# Designing a minibinder for a bacterial arginine–tRNA ligase

The target is a bacterial arginine–tRNA ligase, possibly a single domain of it.

Target sequence: MPFGIGAVKYADLSKNRTTDYIFDWDNMLALEGNTAPYMQYAYTRVASIFKRAGIEENSLIGDLQLVDDREKALATRLLQFEETLYAVAREGTPHTMCSYLYDVAGLFSGFYENCPILNHDDQAIRNSRLQLAALTARTLKQGLDTLGIETVERM

Starting binder: MNYYEKRYEKIRRSMKPNYKEAIAIFKSFKKSGDPDADEVYKRLLRYMPSWNPEDVEELERVYYEN

In silico complex, binder last:
Amino acid sequence: MPFGIGAVKYADLSKNRTTDYIFDWDNMLALEGNTAPYMQYAYTRVASIFKRAGIEENSLIGDLQLVDDREKALATRLLQFEETLYAVAREGTPHTMCSYLYDVAGLFSGFYENCPILNHDDQAIRNSRLQLAALTARTLKQGLDTLGIETVERM
Amino acid sequence: MNYYEKRYEKIRRSMKPNYKEAIAIFKSFKKSGDPDADEVYKRLLRYMPSWNPEDVEELERVYYEN
């Protein structure tokens, strides 16, 4: 299935070519750490947010209001996607994309756990945080696409 | 062109306009007076010239405003 094949493919791509690689099925399938399931889990959390909200990602409008340092850290890292992709292309180093996606997933977790999205009283901040979550999902999907790994809507 | 350069061009051409979101993020940093706003601008400018000139003009307009 795409989930298992993607985990093995990601594990191989995430290793620096000069580092010993030991096949470890349990680590490659883990929902924590630098693994494809971890990135895909972050992606599905965003899909769940929009389902619970009853809105489409494309319906979001309005200015961003990044009021928390965790929002700013996530946003700043998201802006580095094309820079990362260019580095991968120039140097032939797919592990650089893997490290980027891992950073993004971790920053999203910090944002998700500490910055209420749907429960925030201010509608402008809710919309801003939903837009940030949507951008995160698109970035994770694009990054996994560069590695030839399909995203899934549910795990 | 090597394999990864070919994939970069293919993905870049198919990317949806992240420029709109990138400009929005920069506006938020600028409006709040965040000390990192200049670094955000510099990173965007480094990679935006391969995109839509209108978005580059908008980014510059926002940067030089105030």
């Amino acid at each position: 299935m795409p989930f298992g094949i993607g985990a093995v493919k990601y594990a191989d791509l995430s290793k620096n070519r000069t580092t010993d690689y030991i096949f470890d099925w349990d680590n490659m399938l883990a929902l924590e750490g630098n693994t494809a399931p971890y990135m895909q889990y972050a992606y599905t959390r965003v899909a769940s947010i929009f389902k619970r909200a009853g809105i489409e990602e494309n319906s979001l409008i309005g200015d961003l209001q990044l009021v928390d340092d965790r929002e700013k850290a996530l946003a700043t890292r998201l802006l580095q996607f094309e820079e990362t992709l260019y580095a991968v292309a120039r140097e032939g180093t797919p592990h650089t994309m893997c490290s980027y996606l891992y950073d993004v997933a971790g920053l999203f977790s910090g944002f998700y756990e500490n910055c209420p999205i749907l429960n925030h009283d201010d509608q402008a901040i809710r919309n801003s945080r939903l837009q940030l979550a949507a951008l995160t999902a698109r970035t994770l999907k694009q990054g996994l696409d560069t590695l030839g790994i399909e995203t899934v809507e549910r795990m | 062109m090597n394999y990864y350069e070919k994939r970069y061009e293919k993905i870049r051409r198919s990317m949806k306009p992240n420029y709109k979101e990138a400009i929005a993020i920069f506006k938020s940093f600028k409006k709040s007076g965040d000390p990192d706003a200049d670094e955000v601008y510099k990173r965007l400018l480094r990679y935006m010239p391969s995109w839509n000139p209108e978005d580059v003009e908008e980014l510059e307009r926002v940067y030089y405003e105030n």

All structures and binding effects described here are computed, and none has been tested by experiment.

## Variant 1

What happens when the binder takes S to Y at position 28 and P to R at position 49?

Predicted binding is improved, and this becomes the working design. In the first helix, Y28 keeps serine's hydrogen bond to the backbone of target L66 and trades contact with target L64 for Q65 and K72. In the second helix, R49 hydrogen-bonds to target Y86, where proline had no lasting partner. Both longer side chains reach new surface, so either could be responsible.

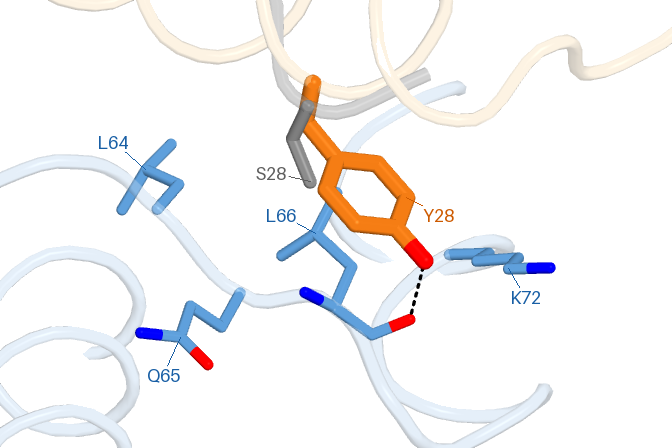
S to Y at position 28, with the old side chain in gray, the new one in orange and target L64, Q65, L66 and K72 in blue. In every panel, a dashed line is a polar contact in that particular model; only those that persist from model to model count as bonds in the text.

## Variant 2

How does S to A at position 50, in a binder loop, fare?

It ranks worse and is dropped. Serine only grazes target E82, and alanine loses even that. Target Y86 meanwhile exchanges binder Y8 for W51. The hydroxyl may help set the loop's shape, though the contacts do not settle this.

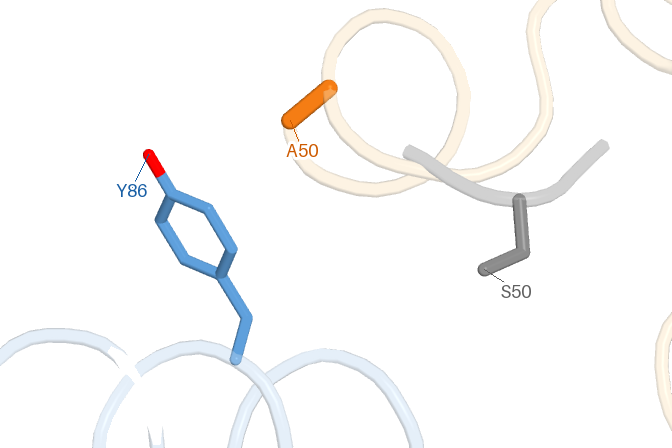
S to A at position 50 near target Y86, with the old binder overlaid on the new pose.

## Variant 3

What follows from Y to D at position 4?

The modelled interaction gets much weaker, so tyrosine stays. Near the start of the first helix, its ring rests against target V88, G92 and P94, and aspartate holds none of them. A short, charged side chain is probably a poor match for this nonpolar patch.

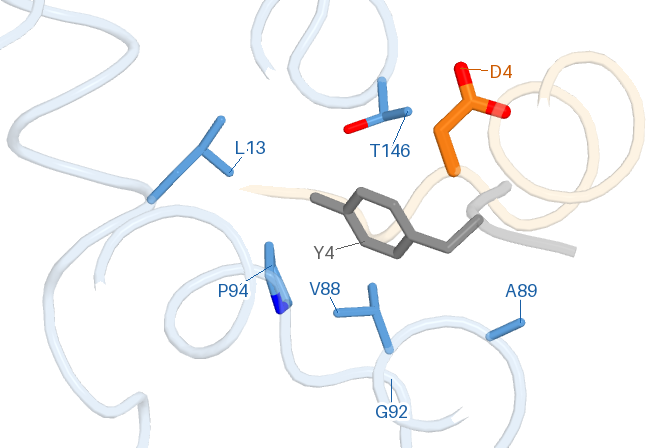
Y to D at position 4 among target residues including V88, A89, G92 and P94.

## Variant 4

What about K to Q at position 27 together with F to I at position 29?

The pair is computed to be strongly unfavorable and is discarded. Beforehand, binder K27 brushes target D63 and binder F29 lies against target L66. Afterward, the binder cannot be placed reliably, so there are no trustworthy contacts to show which mutation matters.

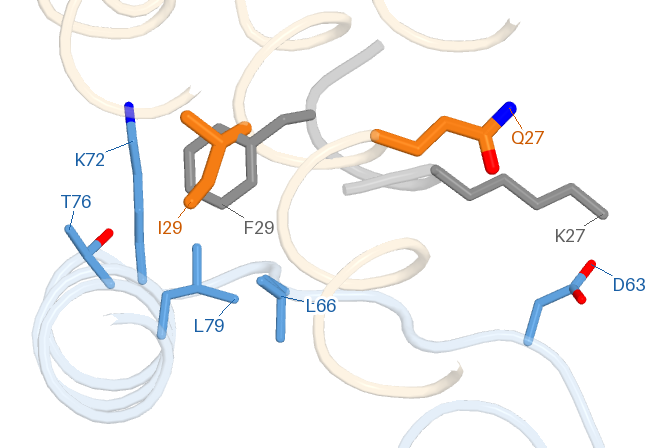
K to Q at position 27 and F to I at position 29, with target D63, L66, K72, T76 and L79.

## Variant 5

What does R to K at position 7 do?

It is predicted to improve binding and joins the working design. Lysine keeps the hydrogen bond to the backbone of target D145, but gives up arginine's salt bridge there and its contact with T146. Further along the helix, binder S14, N18 and F29 gain contacts with target Q142, R138 and T76, respectively. The slimmer cation may let the whole helix settle more closely.

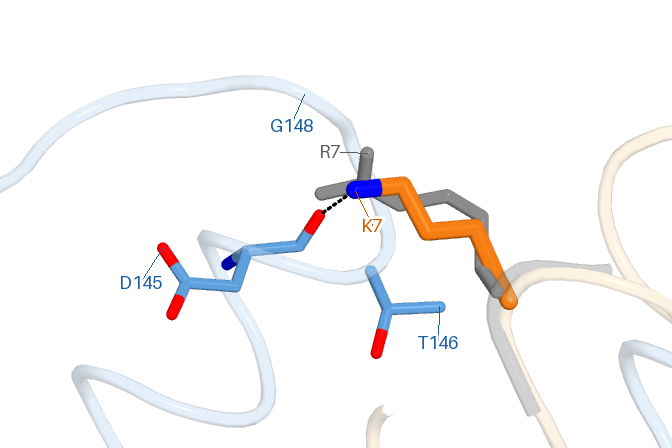
R to K at position 7 beside target D145, T146 and G148.

## Variant 6

How do R to Y at position 12 and E to D at position 21 compare with the working design?

Predicted binding is greatly reduced, and neither is kept. Y12 leans on target L85, which arginine only skimmed. The shorter D21 retains target L135 and the salt bridge to R138 but loses Q131. The binder also moves, breaking hydrogen bonds from its N2 and K7 to the target backbone, which may outweigh any local gain.

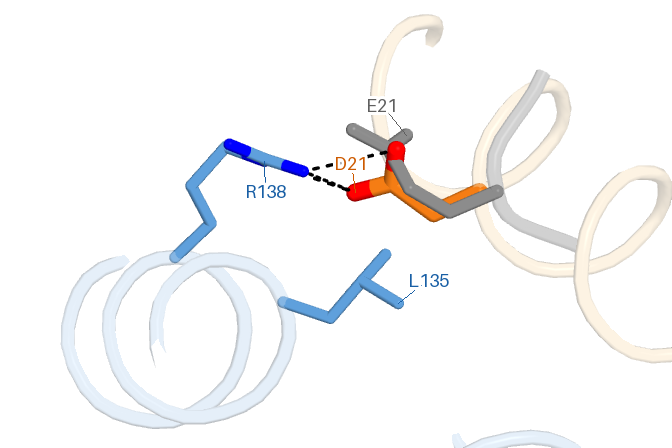
E to D at position 21 with target L135 and R138, the old binder overlaid on the new pose.

## Variant 7

What is the effect of E to D at position 5 plus R to Q at position 46?

The variant ranks far worse and is set aside. Binder E5 touches target A89, while binder R46 forms a salt bridge with target E83. Neither the shorter aspartate nor the neutral glutamine keeps its partner, and the binder repositions. With both helices affected at once, the cost cannot be divided between them.

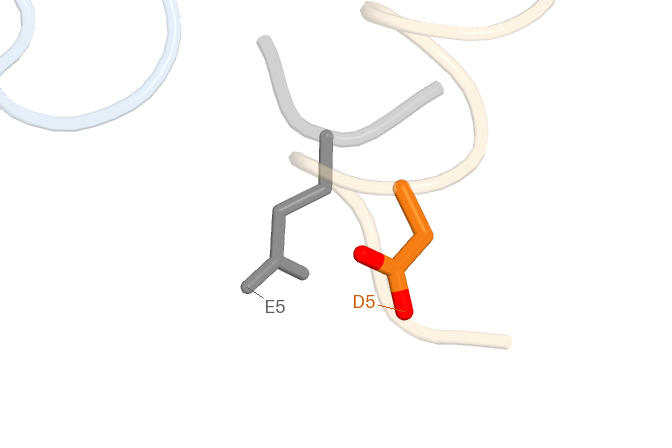
E to D at position 5, with the old binder overlaid on the new pose and no target residue near enough to draw.

## Variant 8

How does the design respond to I to G at position 11?

The mutation is predicted to impair binding severely, so I11 remains. Isoleucine fits among target F81, L85, Q142 and D145, and glycine has no side chain to replace those contacts. Lost hydrophobic burial is the likely cause, perhaps compounded by glycine's tendency to loosen a helix.

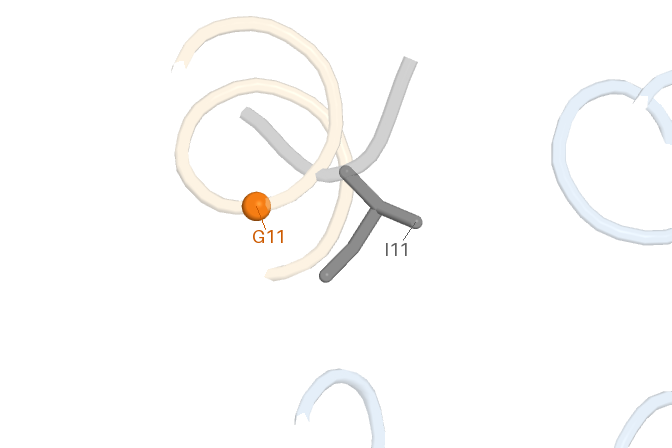
I to G at position 11, with the old binder superimposed on the new pose and no target residue within drawing range.

## Variant 9

What comes of A to I at position 24?

The modelled interaction becomes far weaker, and alanine is retained. Both side chains touch target L64, but with isoleucine the binder sits differently and its distant N2, Y4 and E5 lose contacts. The branched side chain may act as a wedge in a tight space, displacing the other end of the helix.

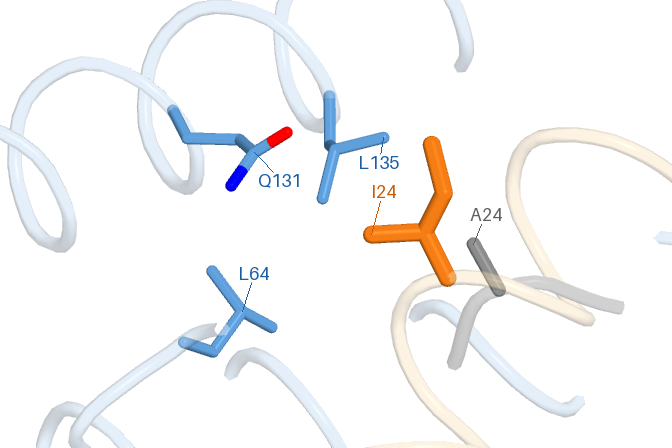
A to I at position 24 with target L64, Q131 and L135, the old binder overlaid on the new pose.

## Variant 10

Where do K to Y at position 7 and F to L at position 29 lead?

They are computed to be unfavorable and are not adopted. Y7 loses lysine's hydrogen bond to the backbone of target D145 and only brushes V88 and T146. L29 keeps target K72 but not L66 or T76, which the broader ring reached. The binder also changes position, and either mutation could contribute.

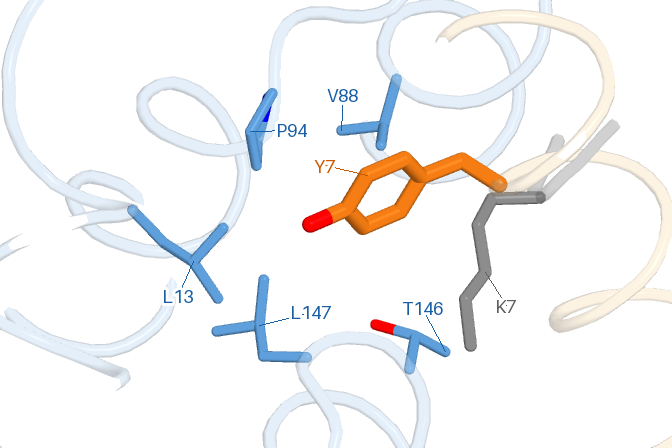
K to Y at position 7 near target V88, P94 and T146, with the old binder overlaid on the new pose.

## Variant 11

What happens with Y to W at position 4 and K to H at position 27?

This pair ranks far worse, leaving the working design as it is. No dependable binding arrangement emerges. Since binder Y4 covers target V88, G92 and P94 while K27 has no regular partner, the bulkier tryptophan is a reasonable suspect. However, both variants that alter position 27 lack a reliable placement, so histidine cannot be cleared.

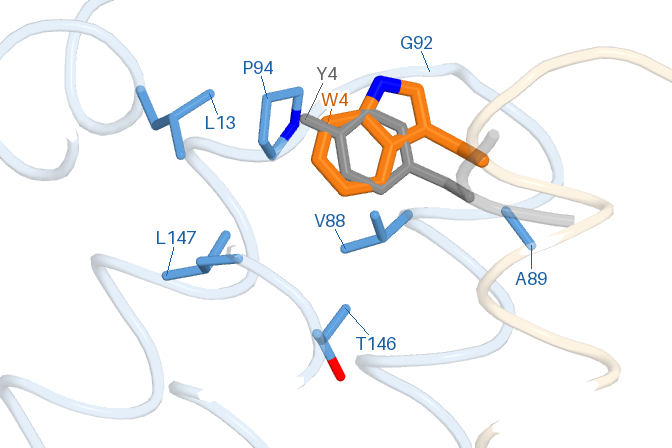
Y to W at position 4 among target residues including L13, V88, G92 and P94.

## Variant 12

How does V to G at position 40, in the second helix, turn out?

Predicted binding is sharply reduced, and valine stays. It makes only glancing contact with target T76 and L79, and losing that hardly explains so large an effect. Binder I11, S14 and F29 also lose contacts, suggesting that valine supports the fold that presents them.

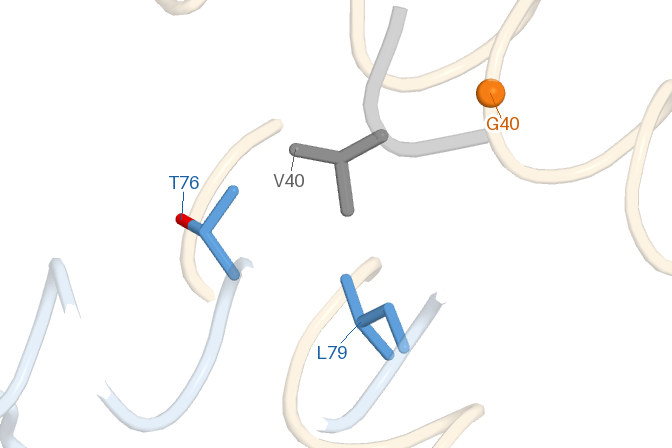
V to G at position 40 opposite target T76 and L79.

## Variant 13

What do S to A at position 14 and M to V at position 15 do together?

They are computed to be highly unfavorable and are rejected. A14 lacks the backbone hydrogen bond that S14 makes with target Q142. V15 touches that glutamine instead of target F81 and E82, and binder I11 also leaves F81. Uncovering this aromatic residue may be costly, although neither mutation is tested alone.

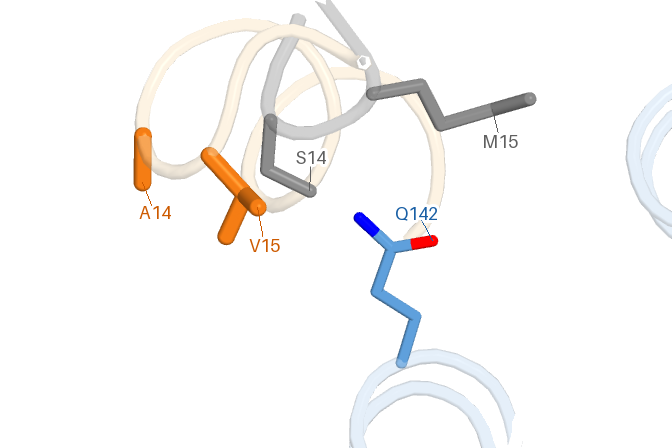
S to A at position 14 and M to V at position 15 near target Q142, with the old binder overlaid on the new pose.

## Variant 14

What is the result of R to F at position 43?

The modelled interaction gets weaker, so arginine is kept. Phenylalanine still lies against target Q80 but cannot form the salt bridge to E83. This polar, acidic edge of the site appears to suit a positive side chain better than a hydrophobic ring.

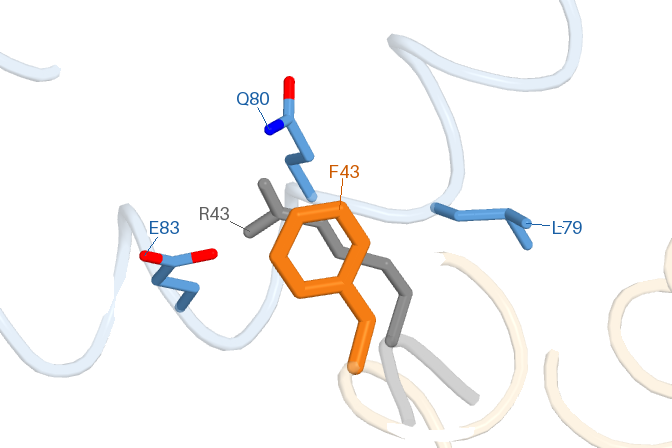
R to F at position 43 with target L79, Q80 and E83.

## Variant 15

How do Y to F at position 4 and N to D at position 18 fare?

They are predicted to impair binding greatly, and both are dropped. The binder moves, and F4 retains target G92 but not V88 or P94. D18 loses asparagine's contact with target L135 and its hydrogen bonds to R138 and Q142. An acid near an arginine evidently does not guarantee a salt bridge, though the missing tyrosine hydroxyl may matter too.

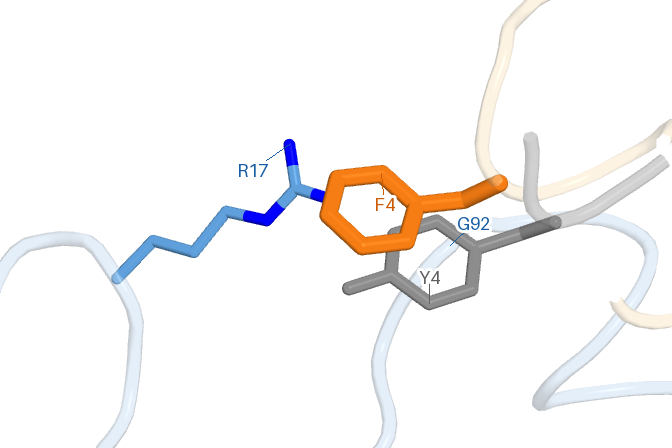
Y to F at position 4 with target R17 and G92, the old binder overlaid on the new pose.

## Variant 16

What follows from S to E at position 14 with A to G at position 24?

The combination is computed to be favorable and becomes the working design. E14 keeps the backbone hydrogen bond to target Q142, despite bringing its negative charge near D145. G24 touches target L64 more lightly than alanine does. Binder K10 gains a salt bridge to target D145, while binder K7 and I11 add contacts with D145 and T146, respectively. Extra room at position 24 would fit variant 9, but the credit belongs to the pair.

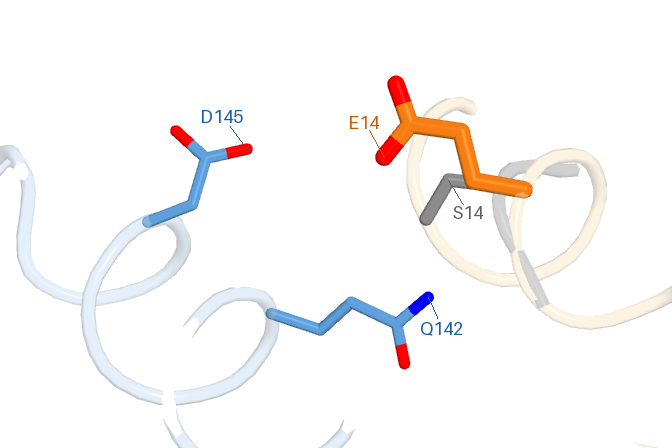
S to E at position 14 beside target Q142 and D145.

## Variant 17

What does N to Q at position 18 do on its own?

Predicted binding is reduced, so asparagine stays. Glutamine keeps target L135 and the hydrogen bond to Q142, but rests against R138 without hydrogen-bonding to it. Binder E14 also loses its backbone bond to target Q142. The extra methylene probably carries the amide past its best position.

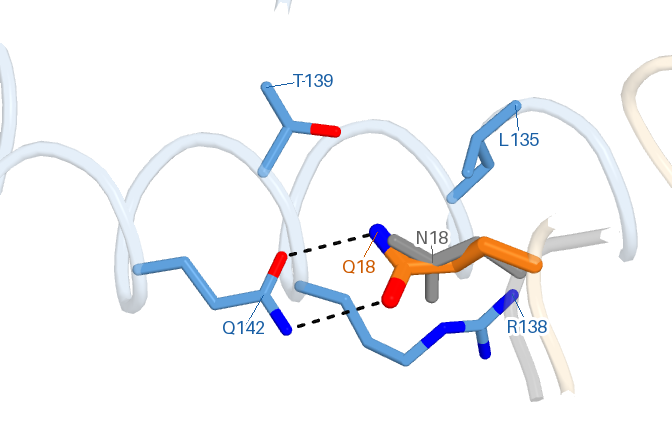
N to Q at position 18 with target L135, R138, T139 and Q142.

## Variant 18

What if N to Q at position 18 comes with Y to N at position 28?

The variant ranks far worse than the working design and is discarded. Q18 now touches only target R138. N28 keeps target L66 and bonds to the backbone of L64, but loses Q65. The drop exceeds that for glutamine alone, suggesting that the new hydrogen bond does not make up for the ring.

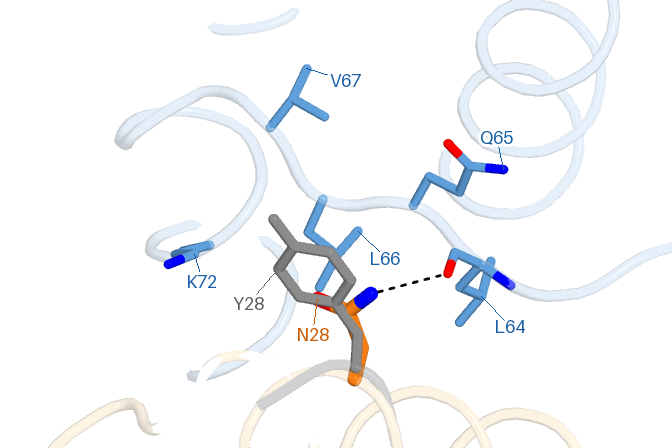
Y to N at position 28 beside target L64, Q65, L66, V67 and K72.

## Variant 19

How does K to L at position 16 combine with N to Q at position 18?

The modelled interaction gets much weaker, and neither mutation is carried forward. Q18 is left with just a backbone hydrogen bond to target R138, and binder K10 and I11 lose target D145. Neither lysine nor leucine at position 16 engages the target, so direct contacts there do not explain the added decline.

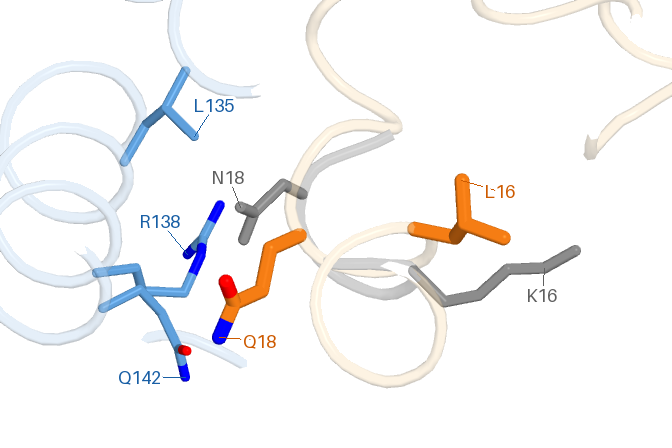
K to L at position 16 and N to Q at position 18, with target L135, R138 and Q142.

## The final design

Variant 16 is the best overall, with a confidently modelled interface and predicted binding far better than at the start. It carries R to K at position 7, S to E at position 14, A to G at position 24, S to Y at position 28 and P to R at position 49.

Final binder: MNYYEKKYEKIRREMKPNYKEAIGIFKYFKKSGDPDADEVYKRLLRYMRSWNPEDVEELERVYYEN

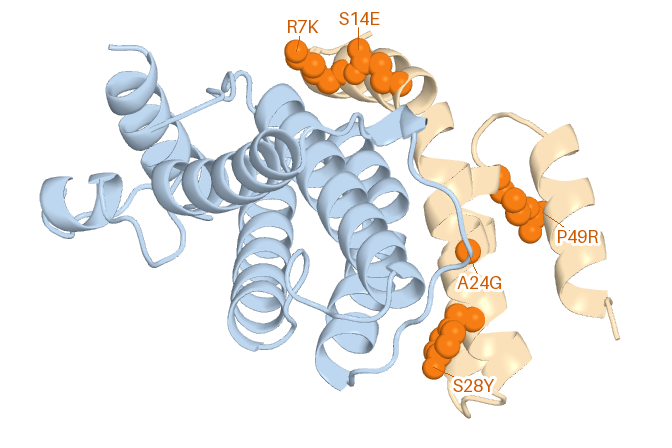
The final complex, with the target in pale blue, the binder in pale orange and side chains that differ from the start as orange spheres.

## What this target wants from a binder

The predictions favor a long first helix with a hydrophobic face. The clearest cases are tyrosine at position 4, against target V88, G92 and P94, and isoleucine at position 11, against target F81 and L85. Paired mutations give weaker support for methionine at 15 and for aromatic rings at 28 and 29, around target L66. Binder Y8 and I25 also line the interface but are never varied.

Polar positions appear sensitive to length as well as charge. The models prefer lysine at 7 near target D145, asparagine at 18 between target R138 and Q142, and arginine at 43 near target Q80. Binder E21 and R46 form salt bridges with target R138 and E83, respectively, though neither is tested alone.

The predictions disfavor bulk at position 24, aspartate at 4, glycine at 11 or 40, and alanine at 50. They also favor judging a mutation across the whole interface, since a contact gained in one place often comes with losses in another.